Client: The target is a DUF2889 domain-containing protein from Leptospira: MSLRKQIQNIPLGLERNMTVAFWWLFDQKPNIAIIESKLYDRYHDISLLIKVDLSKQVILEFEIEERRTPFSSCPGAIVNYDFLVGKKLNRPALEIAIREYRPLSQHGCIRIDQLLFYAVDNFVSALGYELKRRHIPERWNEEIHNPNSEEFQKRSAAVHQWWIKDRVMKDSCFTMSGAMSDDIARKDLEAEPSITTLLLGLRKSAKD

The starting minibinder is: GRRFTFADLLDFYDRAIPALRANGLARHIDLVLDIIFHTYMEAVAEDDDDSEEGGVPDDDFFAELRRRLDAM

Predicted structure:
Amino acid sequence: MSLRKQIQNIPLGLERNMTVAFWWLFDQKPNIAIIESKLYDRYHDISLLIKVDLSKQVILEFEIEERRTPFSSCPGAIVNYDFLVGKKLNRPALEIAIREYRPLSQHGCIRIDQLLFYAVDNFVSALGYELKRRHIPERWNEEIHNPNSEEFQKRSAAVHQWWIKDRVMKDSCFTMSGAMSDDIARKDLEAEPSITTLLLGLRKSAKD
Amino acid sequence: GRRFTFADLLDFYDRAIPALRANGLARHIDLVLDIIFHTYMEAVAEDDDDSEEGGVPDDDFFAELRRRLDAM
């Protein structure tokens, strides 16, 4: 019997929801993102709001909204996060920053830290998806509605072959190890013009 | 030197996509954009410069990219 079937008649215990949402203000100078990272459960209703300079990828402003906390003293932790302003929105930079401020006996909240890193860990992919949505909306709609099409699979395989060689994503998970790479995708990549050839095509078109 | 900024990245998207379509390279748009975007994002994350305009040094990959766009 599947685990799904085993729980059908068991009362739900704790349900914890963590969400992240992005607002993109590309018409401002500097270009801005606002990120909300939210925790909702029986004991927590907390939002972290982060305003980001997209050119520098630094935190310009933050807000912490604590609508429900398990202890009346939890709101006192908010002042412990003033160090976020001016920090780069990436995990190594923020881990260092948090470590520096903890020896000052100003302790944060583990849930706010979780919300911060949830926003950080989703930022790059969310921005990449937004740029595609804005600049190639036809491909965005195709990818959502037809994820199993042969054309979508070929494009995804090409991106996958690049990612398994990328110094950041290489070996980050089973898929990015290349252990299950598609032979068809490998053949397609070997037939693809190089990035240099594609960029040279841009020059040739301008001249013609 | 000059820096390749997020605004330059947006300008690249606006100019390069039509050029790729016009040259029969539309099927490569996703790959080209992914390479450029992630190269940019990695460079910004590693850059220690406190310049007010942000972005990355406009040398190597991004200088060549800008030069090719300007030649269109």

Consultant: All structures and binding outcomes here are computed predictions, not laboratory measurements.

Client: The first round is M72V, at the binder's tail, which has no steady target contact. Does it improve complementarity?

Consultant: No, predicted binding worsens sharply, and the binder can no longer be placed reliably. The contacts don't explain why.

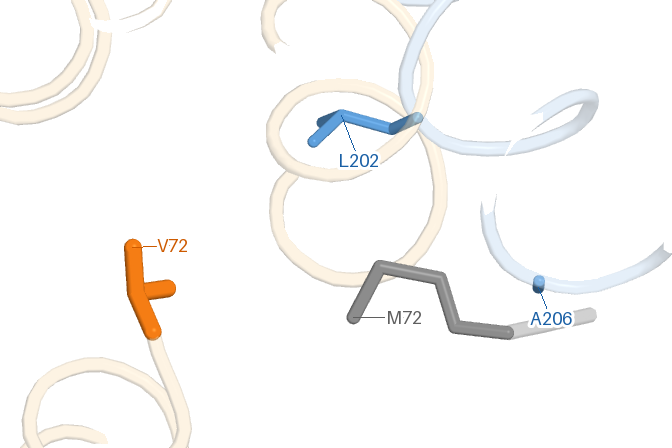
M72V overlaid on the earlier pose, with the old side chain gray, the new one orange, and target L202 and A206 blue. In every panel, a dashed line is a polar contact in that particular model; the discussion ignores those that don't recur across predictions.

Client: Binder loop residue R2 has no steady partner, while Y40 in helix 2 grazes target L54, S55 and Q57. Is R2T+Y40W favourable or unfavourable?

Consultant: Favourable in the prediction, so this becomes the current lead. W40 rests against target S55, and T2 stays free. The larger ring may fit better, but neither change is tested alone.

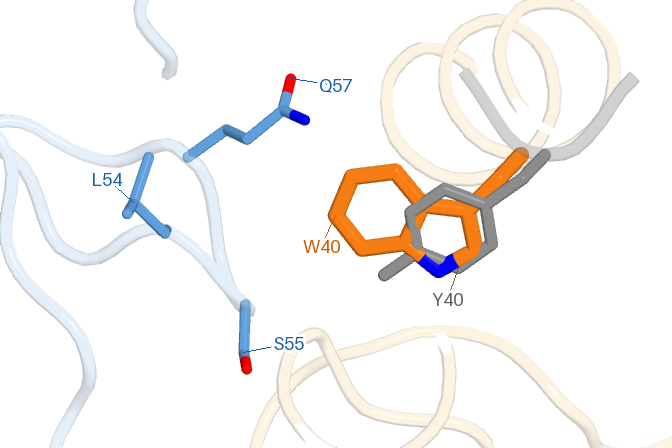
Y40W beside target L54, S55 and Q57.

Client: R27 in binder helix 2 forms a salt bridge with target E192. How would binding shift with R27A?

Consultant: It is not expected to shift, and the lead stays. Alanine only brushes target R139 and R155, so the bridge seems dispensable.

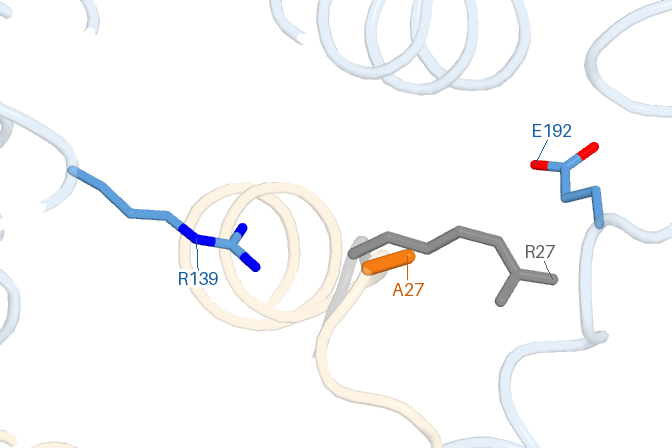
R27A with target R139 and E192.

Client: D30 in binder helix 2 pairs with target R155 but sits near the target's like-charged E143. Does D30W make the binder less sticky?

Consultant: Yes, it is predicted to be far less sticky, with no dependable bound arrangement. A bulky, uncharged ring probably suits this charged patch poorly.

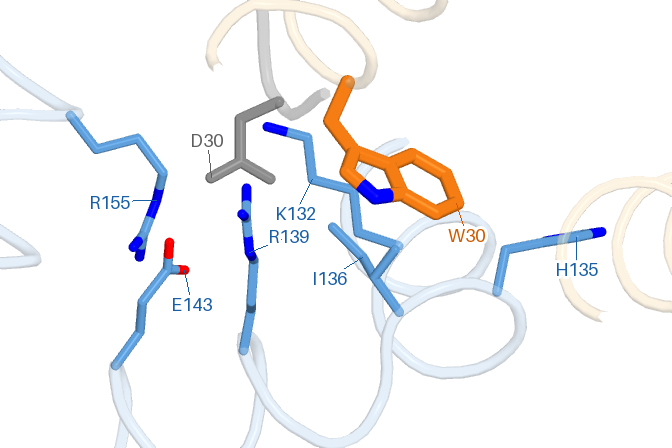
D30W overlaid on the earlier pose, near target K132, E143 and R155.

Client: R21 in binder helix 1 bridges to target E138. Should R21H be considered a downgrade?

Consultant: Yes, a large predicted downgrade that leaves the binder's placement uncertain. Histidine, shorter and mostly neutral, probably cannot sustain the salt bridge.

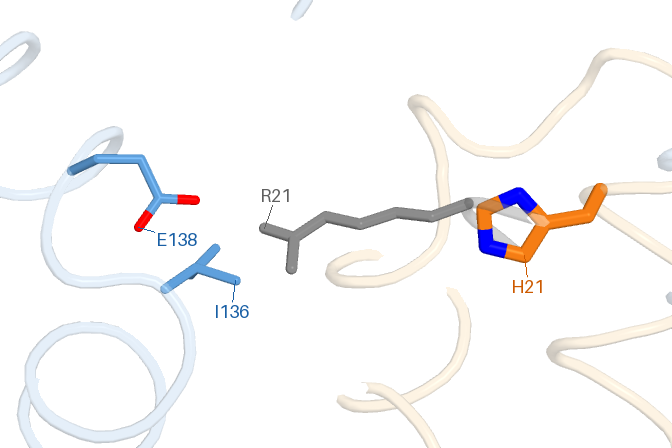
R21H overlaid on the earlier pose, near target I136 and E138.

Client: I35 in binder helix 2 lies against target W162 and L199. Does I35A improve the fit?

Consultant: No, computed binding is about unchanged, so isoleucine stays. Alanine still reaches target W162, and binder L31 picks up target L199, which may compensate.

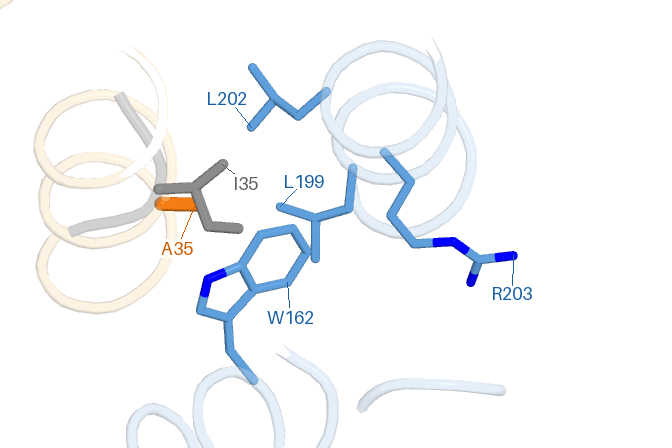
I35A with target W162 and L199.

Client: A7 in binder helix 1 just brushes target N31. Is A7D favourable or unfavourable?

Consultant: Favourable as modelled, and it joins the current lead. Aspartate forms a salt bridge with target K29 and a hydrogen bond with target N31. The gain likely comes from these polar partners, which a methyl group cannot satisfy.

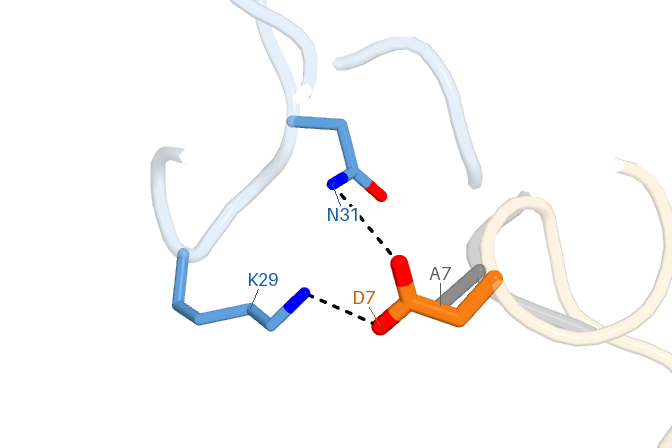
A7D beside target K29 and N31.

Client: I29 in binder helix 2 leans on target I136. How would I29E shift binding?

Consultant: It is expected to weaken greatly, with no convincing complex. The likely cost is putting a charge against a hydrophobic side chain.

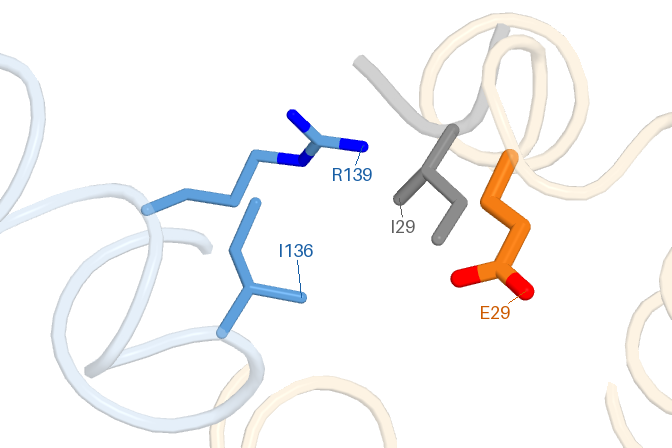
I29E overlaid on the earlier pose, near target I136 and R139.

Client: L25 in binder helix 2 contacts target E192 and I195. Is the L25I variant less sticky?

Consultant: No, about equally sticky by prediction, and it is not kept. Isoleucine meets target P193 and I195, apparently trading one similar hydrophobic contact for another.

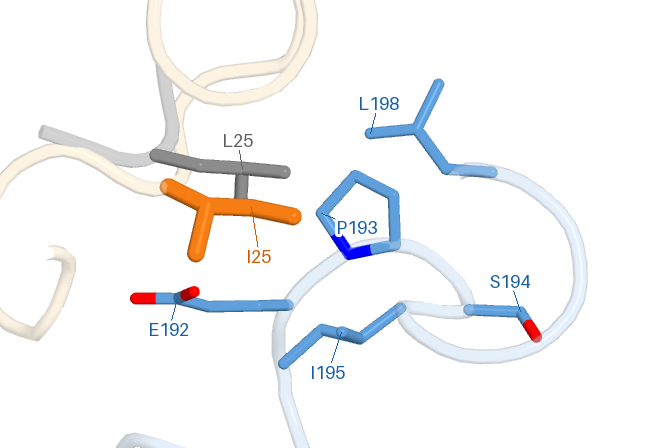
L25I with target E192, P193 and I195.

Client: F6 in binder helix 1 nestles among target F26, N31, L54, S55 and L127, with a backbone hydrogen bond to S55. Is F6H a downgrade?

Consultant: Yes, a steep one in the prediction, which finds no trustworthy binding mode. A smaller, polar ring probably serves this largely hydrophobic pocket badly.

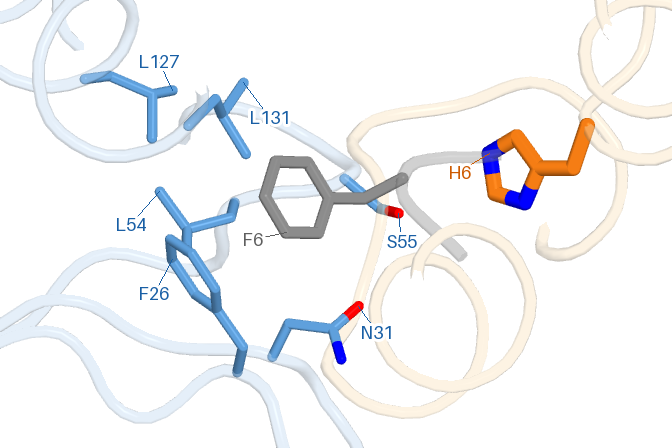
F6H overlaid on the earlier pose, among target F26, N31, L54, S55 and L127.

Client: D14 in binder helix 1 hydrogen-bonds to target H135, and binder loop residue E53 skims target S55. Does D14T+E53L improve complementarity?

Consultant: No, modelled binding is far worse, and no reliable placement emerges. Losing the bond to target H135 could matter, but the two changes cannot be separated.

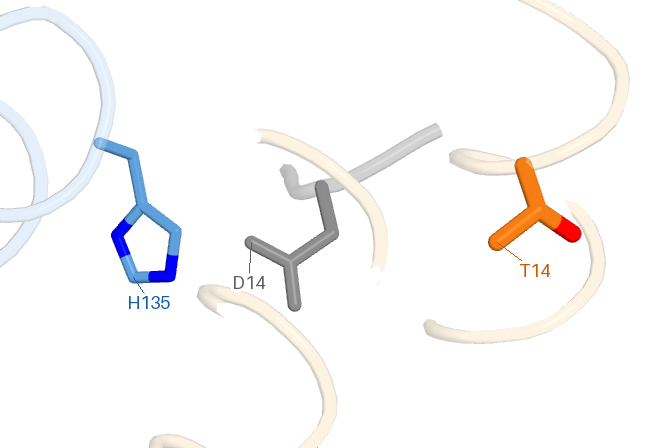
D14T overlaid on the earlier pose, near target H135.

Client: Binder L25 still sits against target E192 and I195. Is L25Y favourable or unfavourable?

Consultant: It is predicted to be favourable and enters the current lead. Tyrosine lies against target S194 and I195, while binder R27 and D30 lose their bridges to target E192 and R155. Since isoleucine brings no gain, the broad ring may cover this surface better than a branched chain.

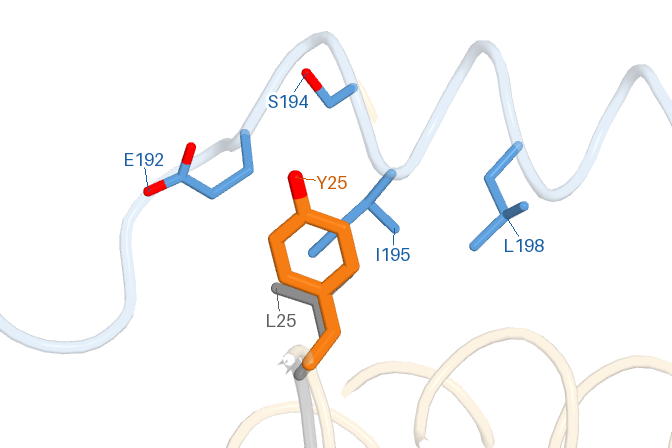
L25Y with target E192, S194 and I195.

Client: D59 in binder helix 3 forms a salt bridge with target R203. How would binding respond to D59N?

Consultant: Predicted binding hardly moves, so aspartate remains. Asparagine hydrogen-bonds to the same arginine, suggesting that a neutral polar partner suffices.

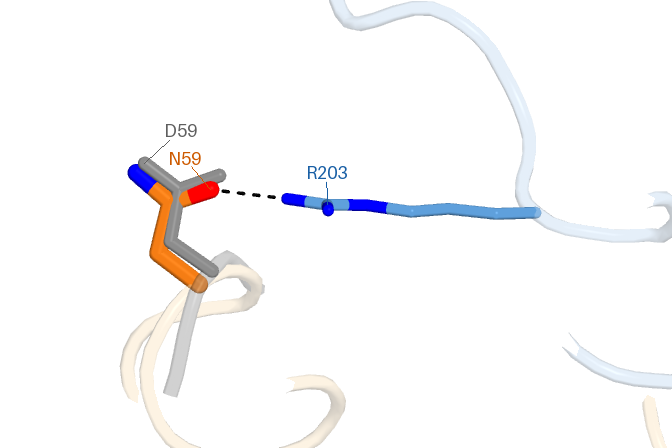
D59N beside target R203.

Client: Binder loop residue E52 makes only glancing contact with target K56. Does E52Y make the binder less sticky?

Consultant: Yes, much less sticky as computed. Tyrosine settles against target K56, but binder W40 loses target S55 and binder M41 loses target F123. The ring may gain its contact at the expense of packing elsewhere.

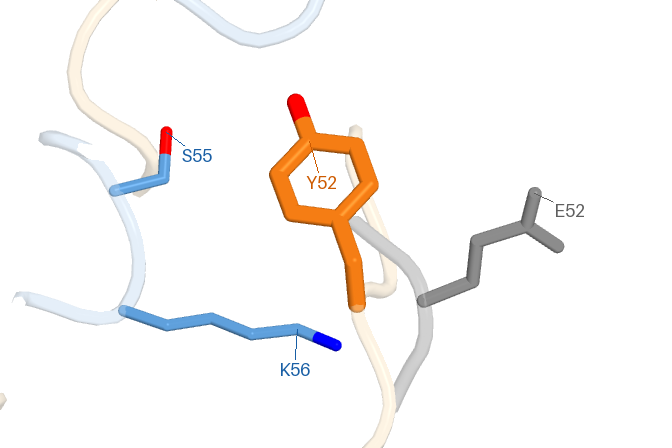
E52Y near target S55 and K56.

Client: Binder F6 occupies its pocket of target F26, N31, L54, S55 and L127. Should F6L count as a downgrade?

Consultant: Yes, a major predicted downgrade. Leucine keeps target N31, L54 and S55 but misses F26 and L127. Taken with histidine, this suggests the pocket needs both phenylalanine's reach and its hydrophobicity.

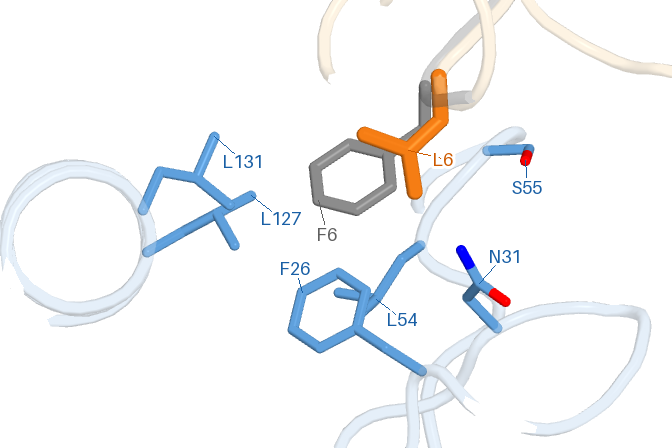
F6L among target F26, N31, L54, S55 and L127.

Client: D11 in binder helix 1 pairs with target K204. Does D11L improve the fit?

Consultant: No, predicted binding worsens. Leucine finds no lasting partner, and binder F12 and R15 lose contacts with target L199 and L202, respectively. The salt bridge may hold that stretch of target close.

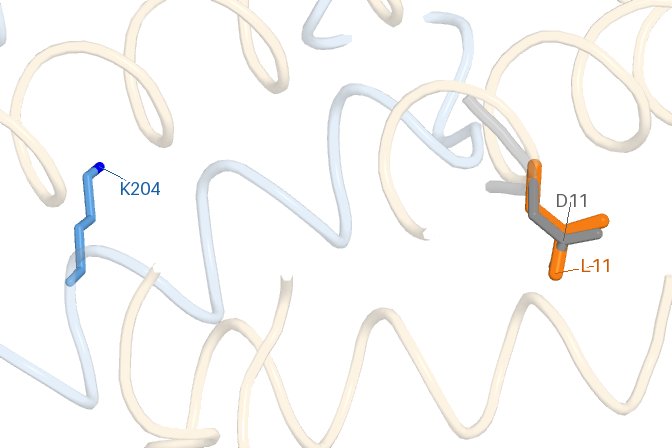
D11L beside target K204.

Client: L10 in binder helix 1 touches target F26. Is L10M favourable or unfavourable?

Consultant: Neither; it looks neutral in the prediction and is not adopted. Methionine keeps target F26 and adds L131 and H135, so extra contacts need not bring a gain.

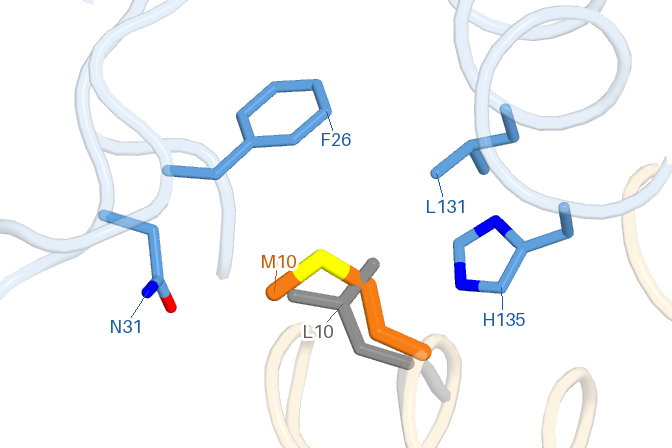
L10M with target F26, L131 and H135.

Client: Which design comes out best overall?

Consultant: The one carrying R2T+A7D+L25Y+Y40W, which is predicted to bind far better than the start: GTRFTFDDLLDFYDRAIPALRANGYARHIDLVLDIIFHTWMEAVAEDDDDSEEGGVPDDDFFAELRRRLDAM

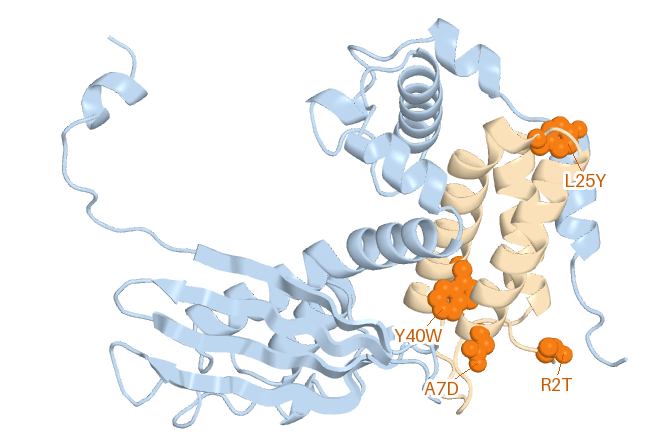
The final complex, with the target pale blue, the binder pale orange, and the side chains changed by R2T+A7D+L25Y+Y40W as orange spheres.

Client: What does this target want from a binder?

Consultant: The predictions favour hydrophobic anchors bordered by matched charges. Binder position 6 prefers phenylalanine, reaching target F26 and L127, and position 29 a hydrophobic side chain against target I136. Tyrosine suits position 25, over target S194 and I195. Binder W40 is supported only together with T2, while binder F37 and M41 pack around target L127 but are untested.

For polar contacts, they favour binder aspartates at 7, 11 and 30, facing target K29, K204 and K132 in the final model, and arginine at 21, facing target E138. Binder positions 10, 27, 35 and 59 tolerate the changes tried.

They argue against shrinking the anchor at binder position 6, charging 29, removing the charge at 11 or 21, and placing large rings at 30 or 52. They also favour keeping binder M72 and avoiding D14T+E53L, though the reasons remain unresolved.